A minibinder against a Burkholderia DUF4242 protein

A tryptophan on a strand near the C-terminus was the landmark of this site on the DUF4242 domain-containing protein from Burkholderia. A 93-residue minibinder was modelled against it and mutated, with each variant built on and compared with the best design so far, the incumbent. All structures and effects on binding here were inferred by computation, not observed.

Target sequence: MNETRAWPSGNGKPVCMLRFDHAECAALTGIPFEKGVDDLDEYFAGVLVDDRVGPMQFMYYLNAPIKGVVVSVDSWVKTAHAVEVVKTRFGLAASDLYWVTSIE

Starting binder: MSAKERRKKLVRLVKEIKELLKELDAVAGKSEEKEKEIAREIIAKVLEAAGIKGLDNKIKALLVVYFNKASLVANNGQILFEPKKRFIRLIRQ

Folding the sequences together gives this model.
């Protein structure tokens, strides 16, 4: 039972964008992505709970103008910590990310 | 502004951004100056949308994608500090 309402609590925040589409990200992470539709676009979304960060949302809009999965976490999680966990958990290099949303 | 009015404004802005993305594709490789003009207009609309209160995570993710695409086009593969700072402040409110 996968529920998209199990989003990060506290008005979650995007922390990075991975240089993958949803299928590549699913293969890399083992996270199943489920299709959804809203009044803006079609998307694929997956959720993973990490012991260090808590819930992590992976979001890919089907008709996106650039290939990228956006990772979001709870607003209380430090961005740098979340990005480091994503990189180390999934064996990613800095070059696998478009940008980090921290302004440090 | 009511939640219904905020959603209506968001939908309008996203539709406008999608049309600008189509225009961008139409001039890609043909006019660098035109590409950058369109990309800057997209950035302006993304920032306006990011300023709308009550955005959920799906919408924030969509705006991140739009911001990245337009910024890379407008600034020769770079994301400039001040527009990024403004965007991040807006989506985190």

Three binder helices met the target. Helix 1 ran beside the target loop holding Asp39, Leu40 and Asp41. Helix 3 crossed the target's Pro14, Met17, Met59, Tyr61 and Val70, reaching its Pro65 loop and the tryptophan, Trp99. Helix 4 followed the target's tail from Trp99 to Ile103. Every mutation below was in the binder.

The first variant was Ile88→Glu in helix 4, where the isoleucine had rested against the target's Trp99, Thr101 and Ile103. It ranked far better and became the incumbent. The glutamate kept those neighbours and added hydrogen bonds to Trp99, Thr101 and both the side chain and backbone of Ser102. The binder's Lys84 and Arg92 also gained hydrogen bonds to the tail, while its Asn68 lost one to Trp99. The likely explanation was that the tail offered hydroxyl and NH groups that a carboxylate could pair with and a hydrocarbon could not.

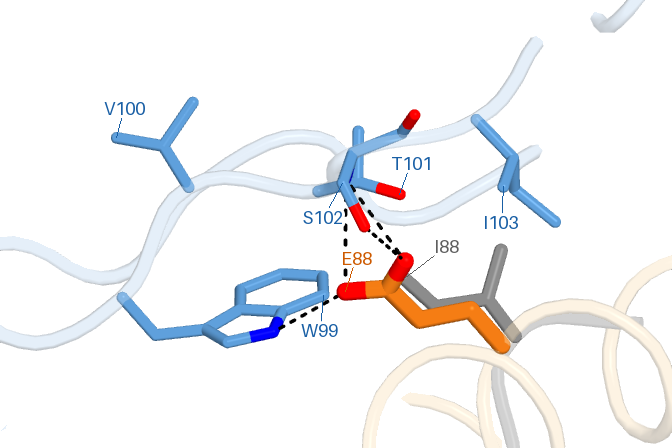
Ile88→Glu, with the old side chain in gray, the new one in orange and target residues Trp99 through Ile103 in blue. These views use one predicted model apiece and draw its polar contacts as dashes; the description keeps to bonds found in a majority of the models.

Asn68→Val changed a helix 3 residue that lay against the target's Met17 and Trp99. This variant ranked better and was carried forward. Valine held both contacts and reached the target's Tyr98, while the binder's Val65 picked up Met17 and its Leu72 met Tyr98. With its hydrogen bond already gone, the asparagine had probably suited this sulfur and aromatic patch less well than a small nonpolar side chain did.

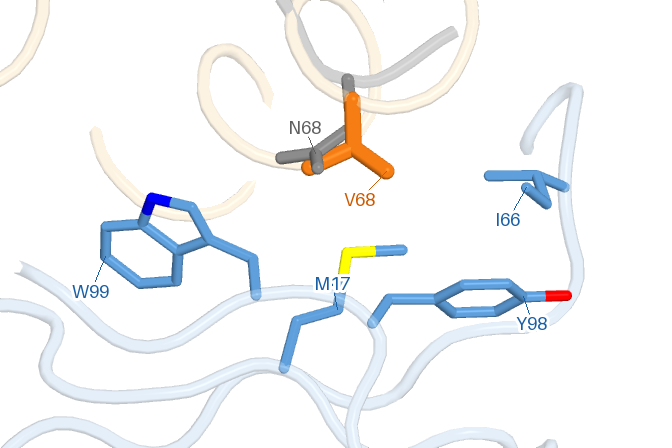
Asn68→Val among the target's Met17, Ile66, Tyr98 and Trp99.

Next door, Lys69→Ala shortened a side chain that leaned on the target's Pro65 and Ile66. The ranking hardly moved, and the incumbent stayed. Alanine still touched both residues, although the binder's Val65 lost Pro65, suggesting that the lysine's charged end contributed little.

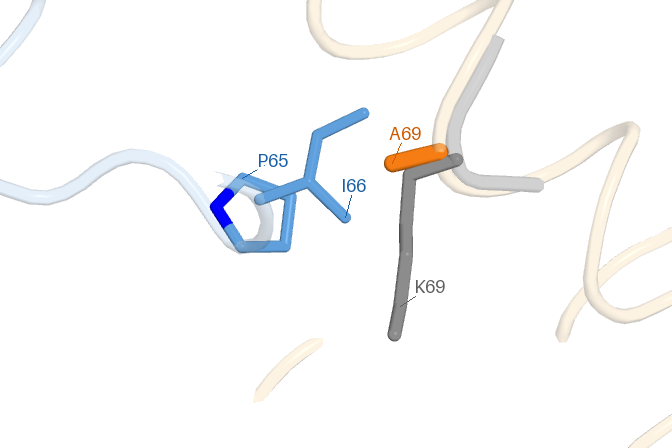
Lys69→Ala beside the target's Pro65 and Ile66.

Leu21→Phe + Ile59→Ala altered a helix 1 contact with the target's Pro65 and a helix 3 contact with its Leu40. The pair ranked better, and both mutations joined the incumbent. Phenylalanine stayed on Pro65, whereas alanine only grazed Leu40 and Tyr61. Nearby, the binder's Leu10 met Leu40, its Val11 moved from Leu40 to Asp39, and its Lys58 reached Asp38. The helices may have settled more comfortably around that target loop, but neither mutation was tried alone, so neither could be given the credit.

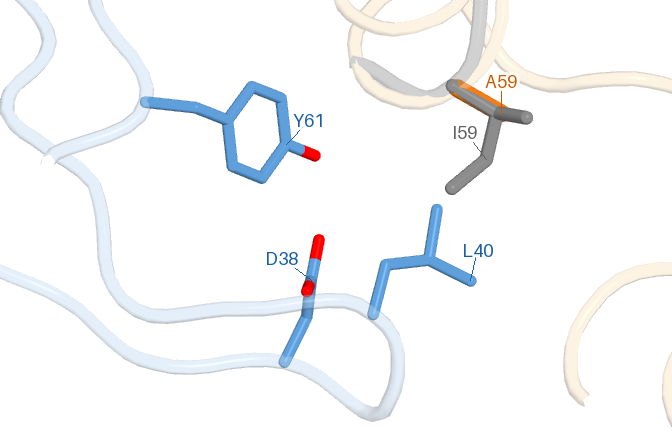
Ile59→Ala, one of the paired mutations, near the target's Asp38, Leu40 and Tyr61.

Asn57→Leu replaced a helix 3 residue touching the target's Gly12. It ranked level with the incumbent and was not kept. Leucine spread over the target's Pro8, Gly12, Lys13, Gln57 and Ser72. This largely polar surface may have offered little reward for a broader nonpolar contact.

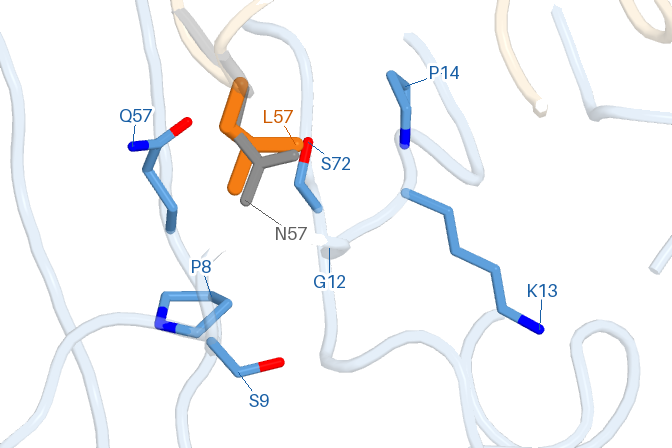
Asn57→Leu with target residues including Pro8, Gly12, Lys13, Gln57 and Ser72.

Val64→Leu + Glu88→Gly changed two neighbours of the target's Trp99. The helix 3 valine also sat against the target's Pro14, Met17 and Val70, and the glutamate hydrogen-bonded to Trp99 and Ser102. The combination ranked worse. Leucine kept the valine's partners except Met17, while glycine made no lasting contact and the binder's Lys84 lost its bond to Ser102. Loss of the polar network was a plausible cause, though glycine's poor helix propensity or leucine's bulk could also have contributed.

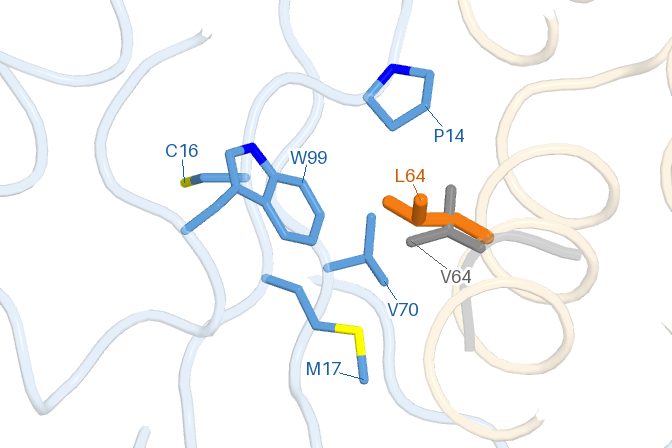
Val64→Leu, one of the paired mutations, among the target's Pro14, Cys16, Met17, Val70 and Trp99.

Lys69→Arg put a different positive group where lysine met the target's Pro65 and Ile66. It ranked about the same, so lysine remained. Arginine touched the same pair and found no new partner for its guanidinium group.

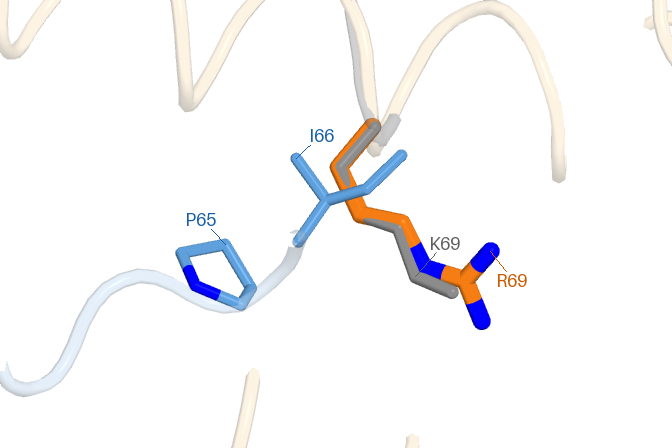
Lys69→Arg next to the target's Pro65 and Ile66.

Lys69→Ala was then tried on the incumbent carrying Phe21 and Ala59, where the lysine still lay against the target's Pro65 and Ile66. Again the ranking was essentially unchanged. Alanine preserved both contacts, which apparently required little side chain.

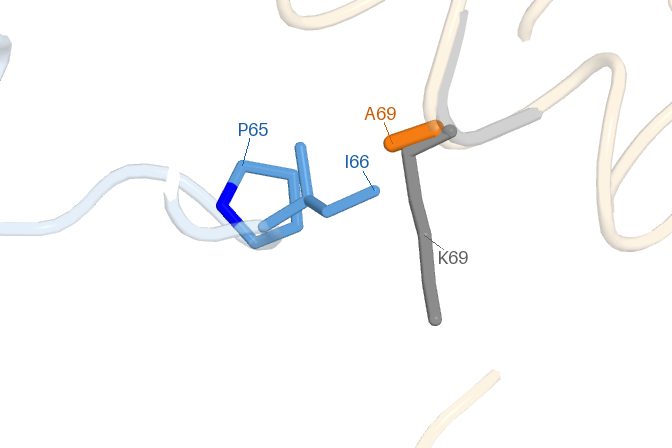
Lys69→Ala facing the target's Pro65 and Ile66.

Lys69→Tyr offered an aromatic ring to those same two target residues. This ranked neither better nor worse. Aromatic rings often stack well on proline, but tyrosine simply retained the existing partners, and the position seemed indifferent to size and charge.

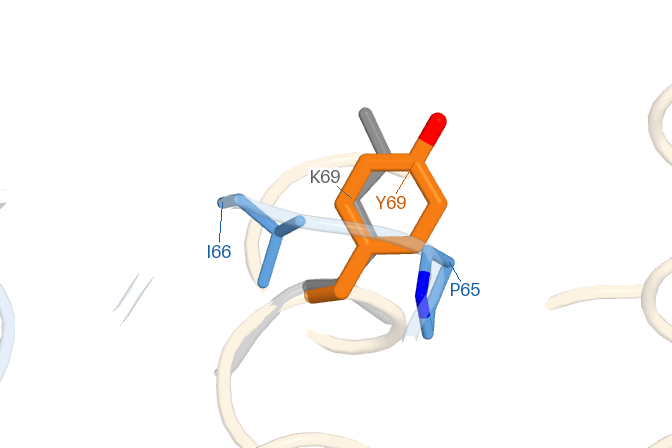
Lys69→Tyr alongside the target's Pro65 and Ile66.

In helix 4, Lys85→Gln removed the charge from a residue resting on the target's Ile103. The variant ranked alongside the incumbent and was set aside. Glutamine only brushed Ser102 and Ile103, and the binder's Asn57 gained a hydrogen bond to the backbone of the target's Gly12. The lysine's contact was probably peripheral.

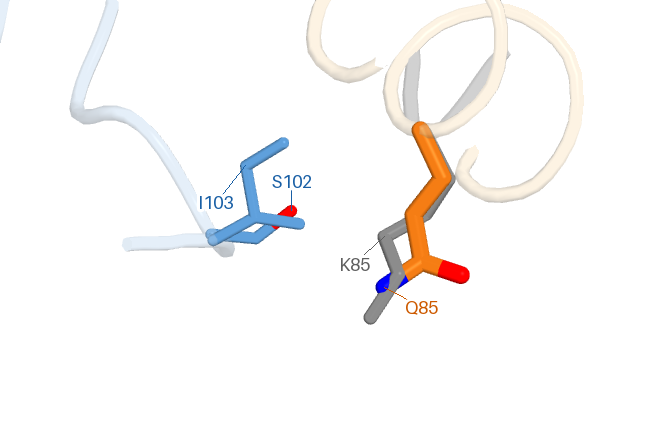
Lys85→Gln near the target's Ser102 and Ile103.

Farther along that helix, Ile91→Arg replaced a side chain lying against the target's Pro14. It ranked worse. Arginine found no stable partner, and contacts shifted across the interface: the binder's Val64 lost Met17 and Trp99 and gained Val100, while its Lys58 no longer lay against Tyr61. A long, charged residue in place of a compact nonpolar one may have disturbed how the binder was seated.

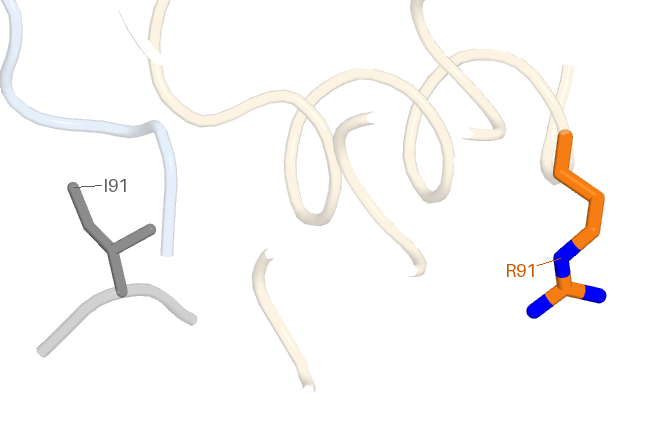
Ile91→Arg, with the old binder laid onto the new pose and no target residue close enough to be drawn.

Leu72→Val trimmed the helix 3 residue that reached the target's Tyr98. No real change in rank followed, and leucine was retained. Valine made no persistent contact with the target, which suggested that this outlying interaction mattered little.

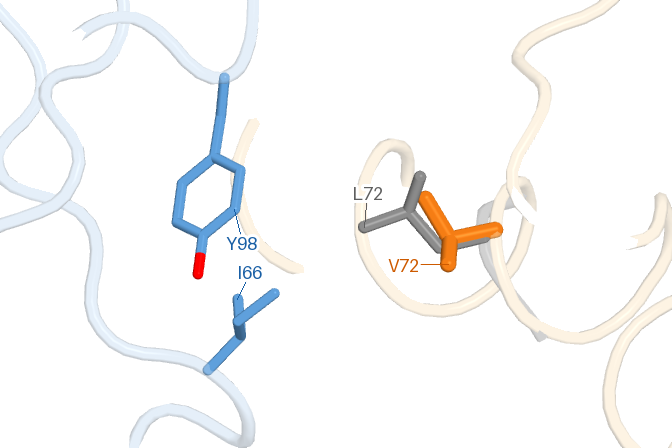
Leu72→Val with the target's Ile66 and Tyr98.

Lys18→Arg + Asn57→Leu combined mutations in helices 1 and 3. The lysine had formed a salt bridge with the target's Asp41 and a hydrogen bond to its Leu40 backbone, and the asparagine had touched its Gly12. Together they ranked about even with the incumbent, which stood. Arginine reproduced both polar interactions, and leucine covered the same wider patch as before. Either basic residue appeared able to serve at position 18.

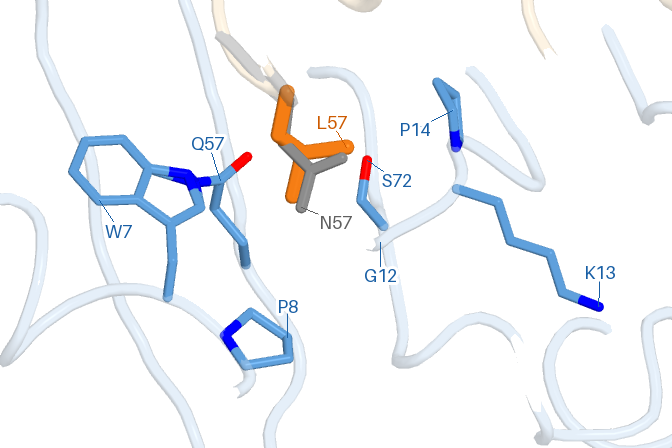
Asn57→Leu, one of the paired mutations, with target residues including Trp7, Pro8, Gly12, Lys13, Gln57 and Ser72.

Val65→Ile + Tyr66→Met changed adjacent helix 3 residues that both touched the target's Pro65, with the valine also on Met17. The rank held steady, and neither was adopted. Isoleucine added the target's Tyr61 and Val70, while methionine scarcely reached Pro65. A gain and a loss may have cancelled, or both mutations may have been neutral.

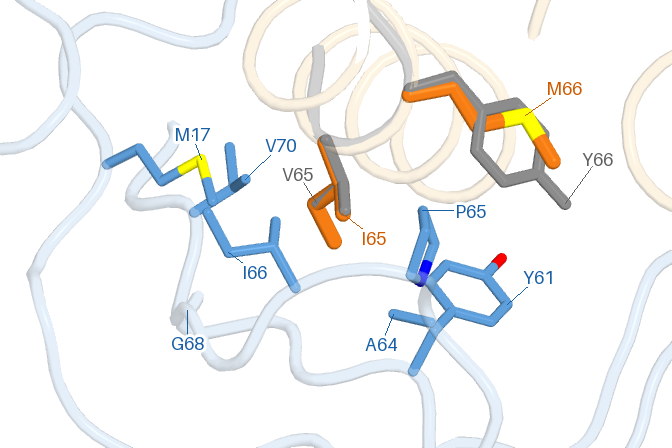
Val65→Ile + Tyr66→Met with target residues including Met17, Tyr61, Pro65 and Val70.

Leu62→Glu introduced an acid where helix 3 met the target's Leu40 and Tyr61. It ranked much like the incumbent and was not taken forward. Glutamate kept Tyr61 but sat close to the like charge of the target's Asp41, while the binder's Arg7 and Val11 took up contact with Leu40. Those contacts may have compensated, but they did not clearly explain why the charge was tolerated.

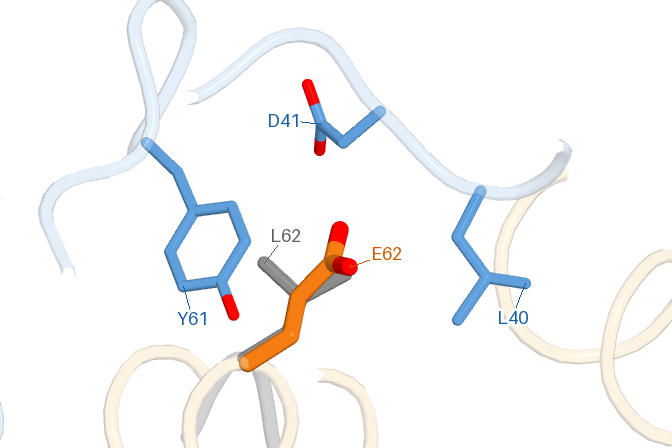
Leu62→Glu beside the target's Leu40, Asp41 and Tyr61.

Val64→Arg changed only the valine nestled among the target's Pro14, Met17, Val70 and Trp99. This variant ranked far worse. Arginine lost Pro14, kept the others and hydrogen-bonded to Thr101, while the binder's Arg92 lost its bonds to Thr101 and the Pro14 backbone. A large charged group in this nonpolar hollow probably paid a price for shedding water and also disrupted the neighbouring polar contacts.

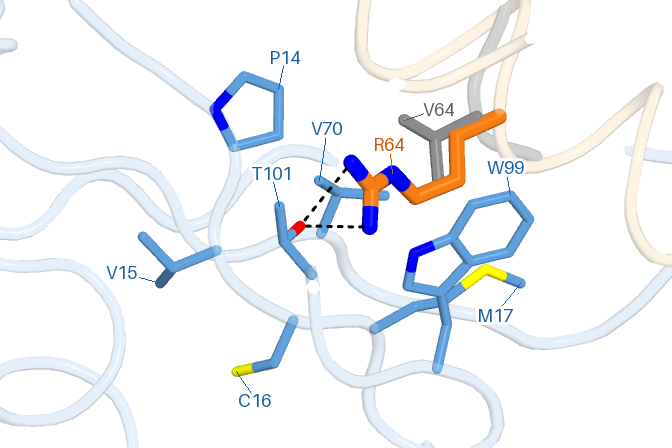
Val64→Arg with target residues including Pro14, Met17, Val70, Trp99 and Thr101.

Lys8→Glu + Lys69→Ala reversed a helix 1 charge that had no regular partner on the target and again shortened the lysine beside the target's Pro65 and Ile66. The two ranked on a par with the incumbent and were left out. Glutamate stayed off the interface, alanine kept both contacts, and the binder's Val68 gained Ile66. Neither lysine seemed important to predicted binding.

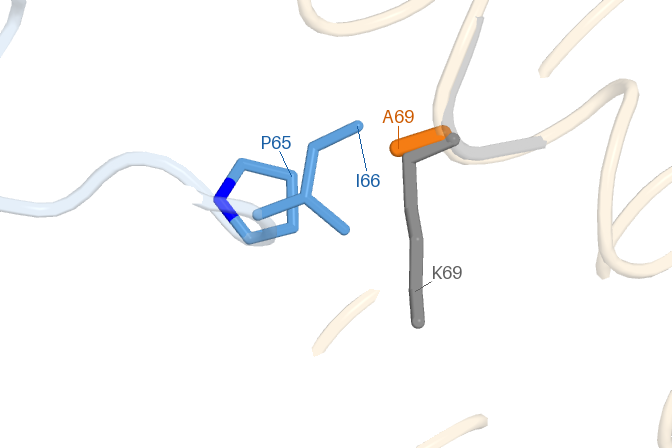
Lys69→Ala, one of the paired mutations, by the target's Pro65 and Ile66.

The best design overall carried Leu21→Phe + Ile59→Ala + Asn68→Val + Ile88→Glu. It ranked far better than the start, and its interface was predicted with confidence.

Final binder: MSAKERRKKLVRLVKEIKELFKELDAVAGKSEEKEKEIAREIIAKVLEAAGIKGLDNKAKALLVVYFVKASLVANNGQILFEPKKRFERLIRQ

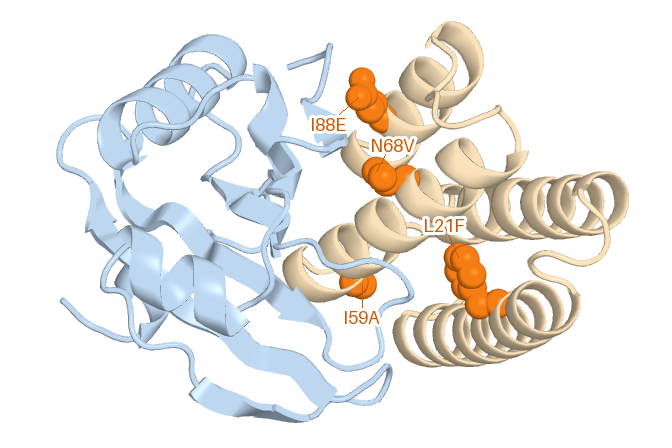
The whole final complex, with the target in pale blue, the binder in pale orange and the side chains that differ from the start as orange spheres.

The predictions favored a binder with a compact nonpolar centre and polar contacts on either side. In the centre, that meant valines at binder positions 64 and 68 over the target's Met17 and Trp99, and isoleucine at 91 against its Pro14. Along the target's tail, they favored glutamate at 88, hydrogen-bonded to Trp99 and Ser102 and flanked by the binder's Lys84 and Arg92. At the target's acidic loop, the best model paired basic residues at binder positions 7 and 18 with Asp39 and Asp41, and surrounded Leu40 with nonpolar side chains. Phenylalanine at 21 and alanine at 59 were favored as a pair.

Binder positions 57, 62, 69, 72 and 85 accepted the substitutions tried without predicted gain, even when contacts were added. What the predictions argued against was arginine at 64 or 91, and the combination of leucine at 64 with glycine at 88.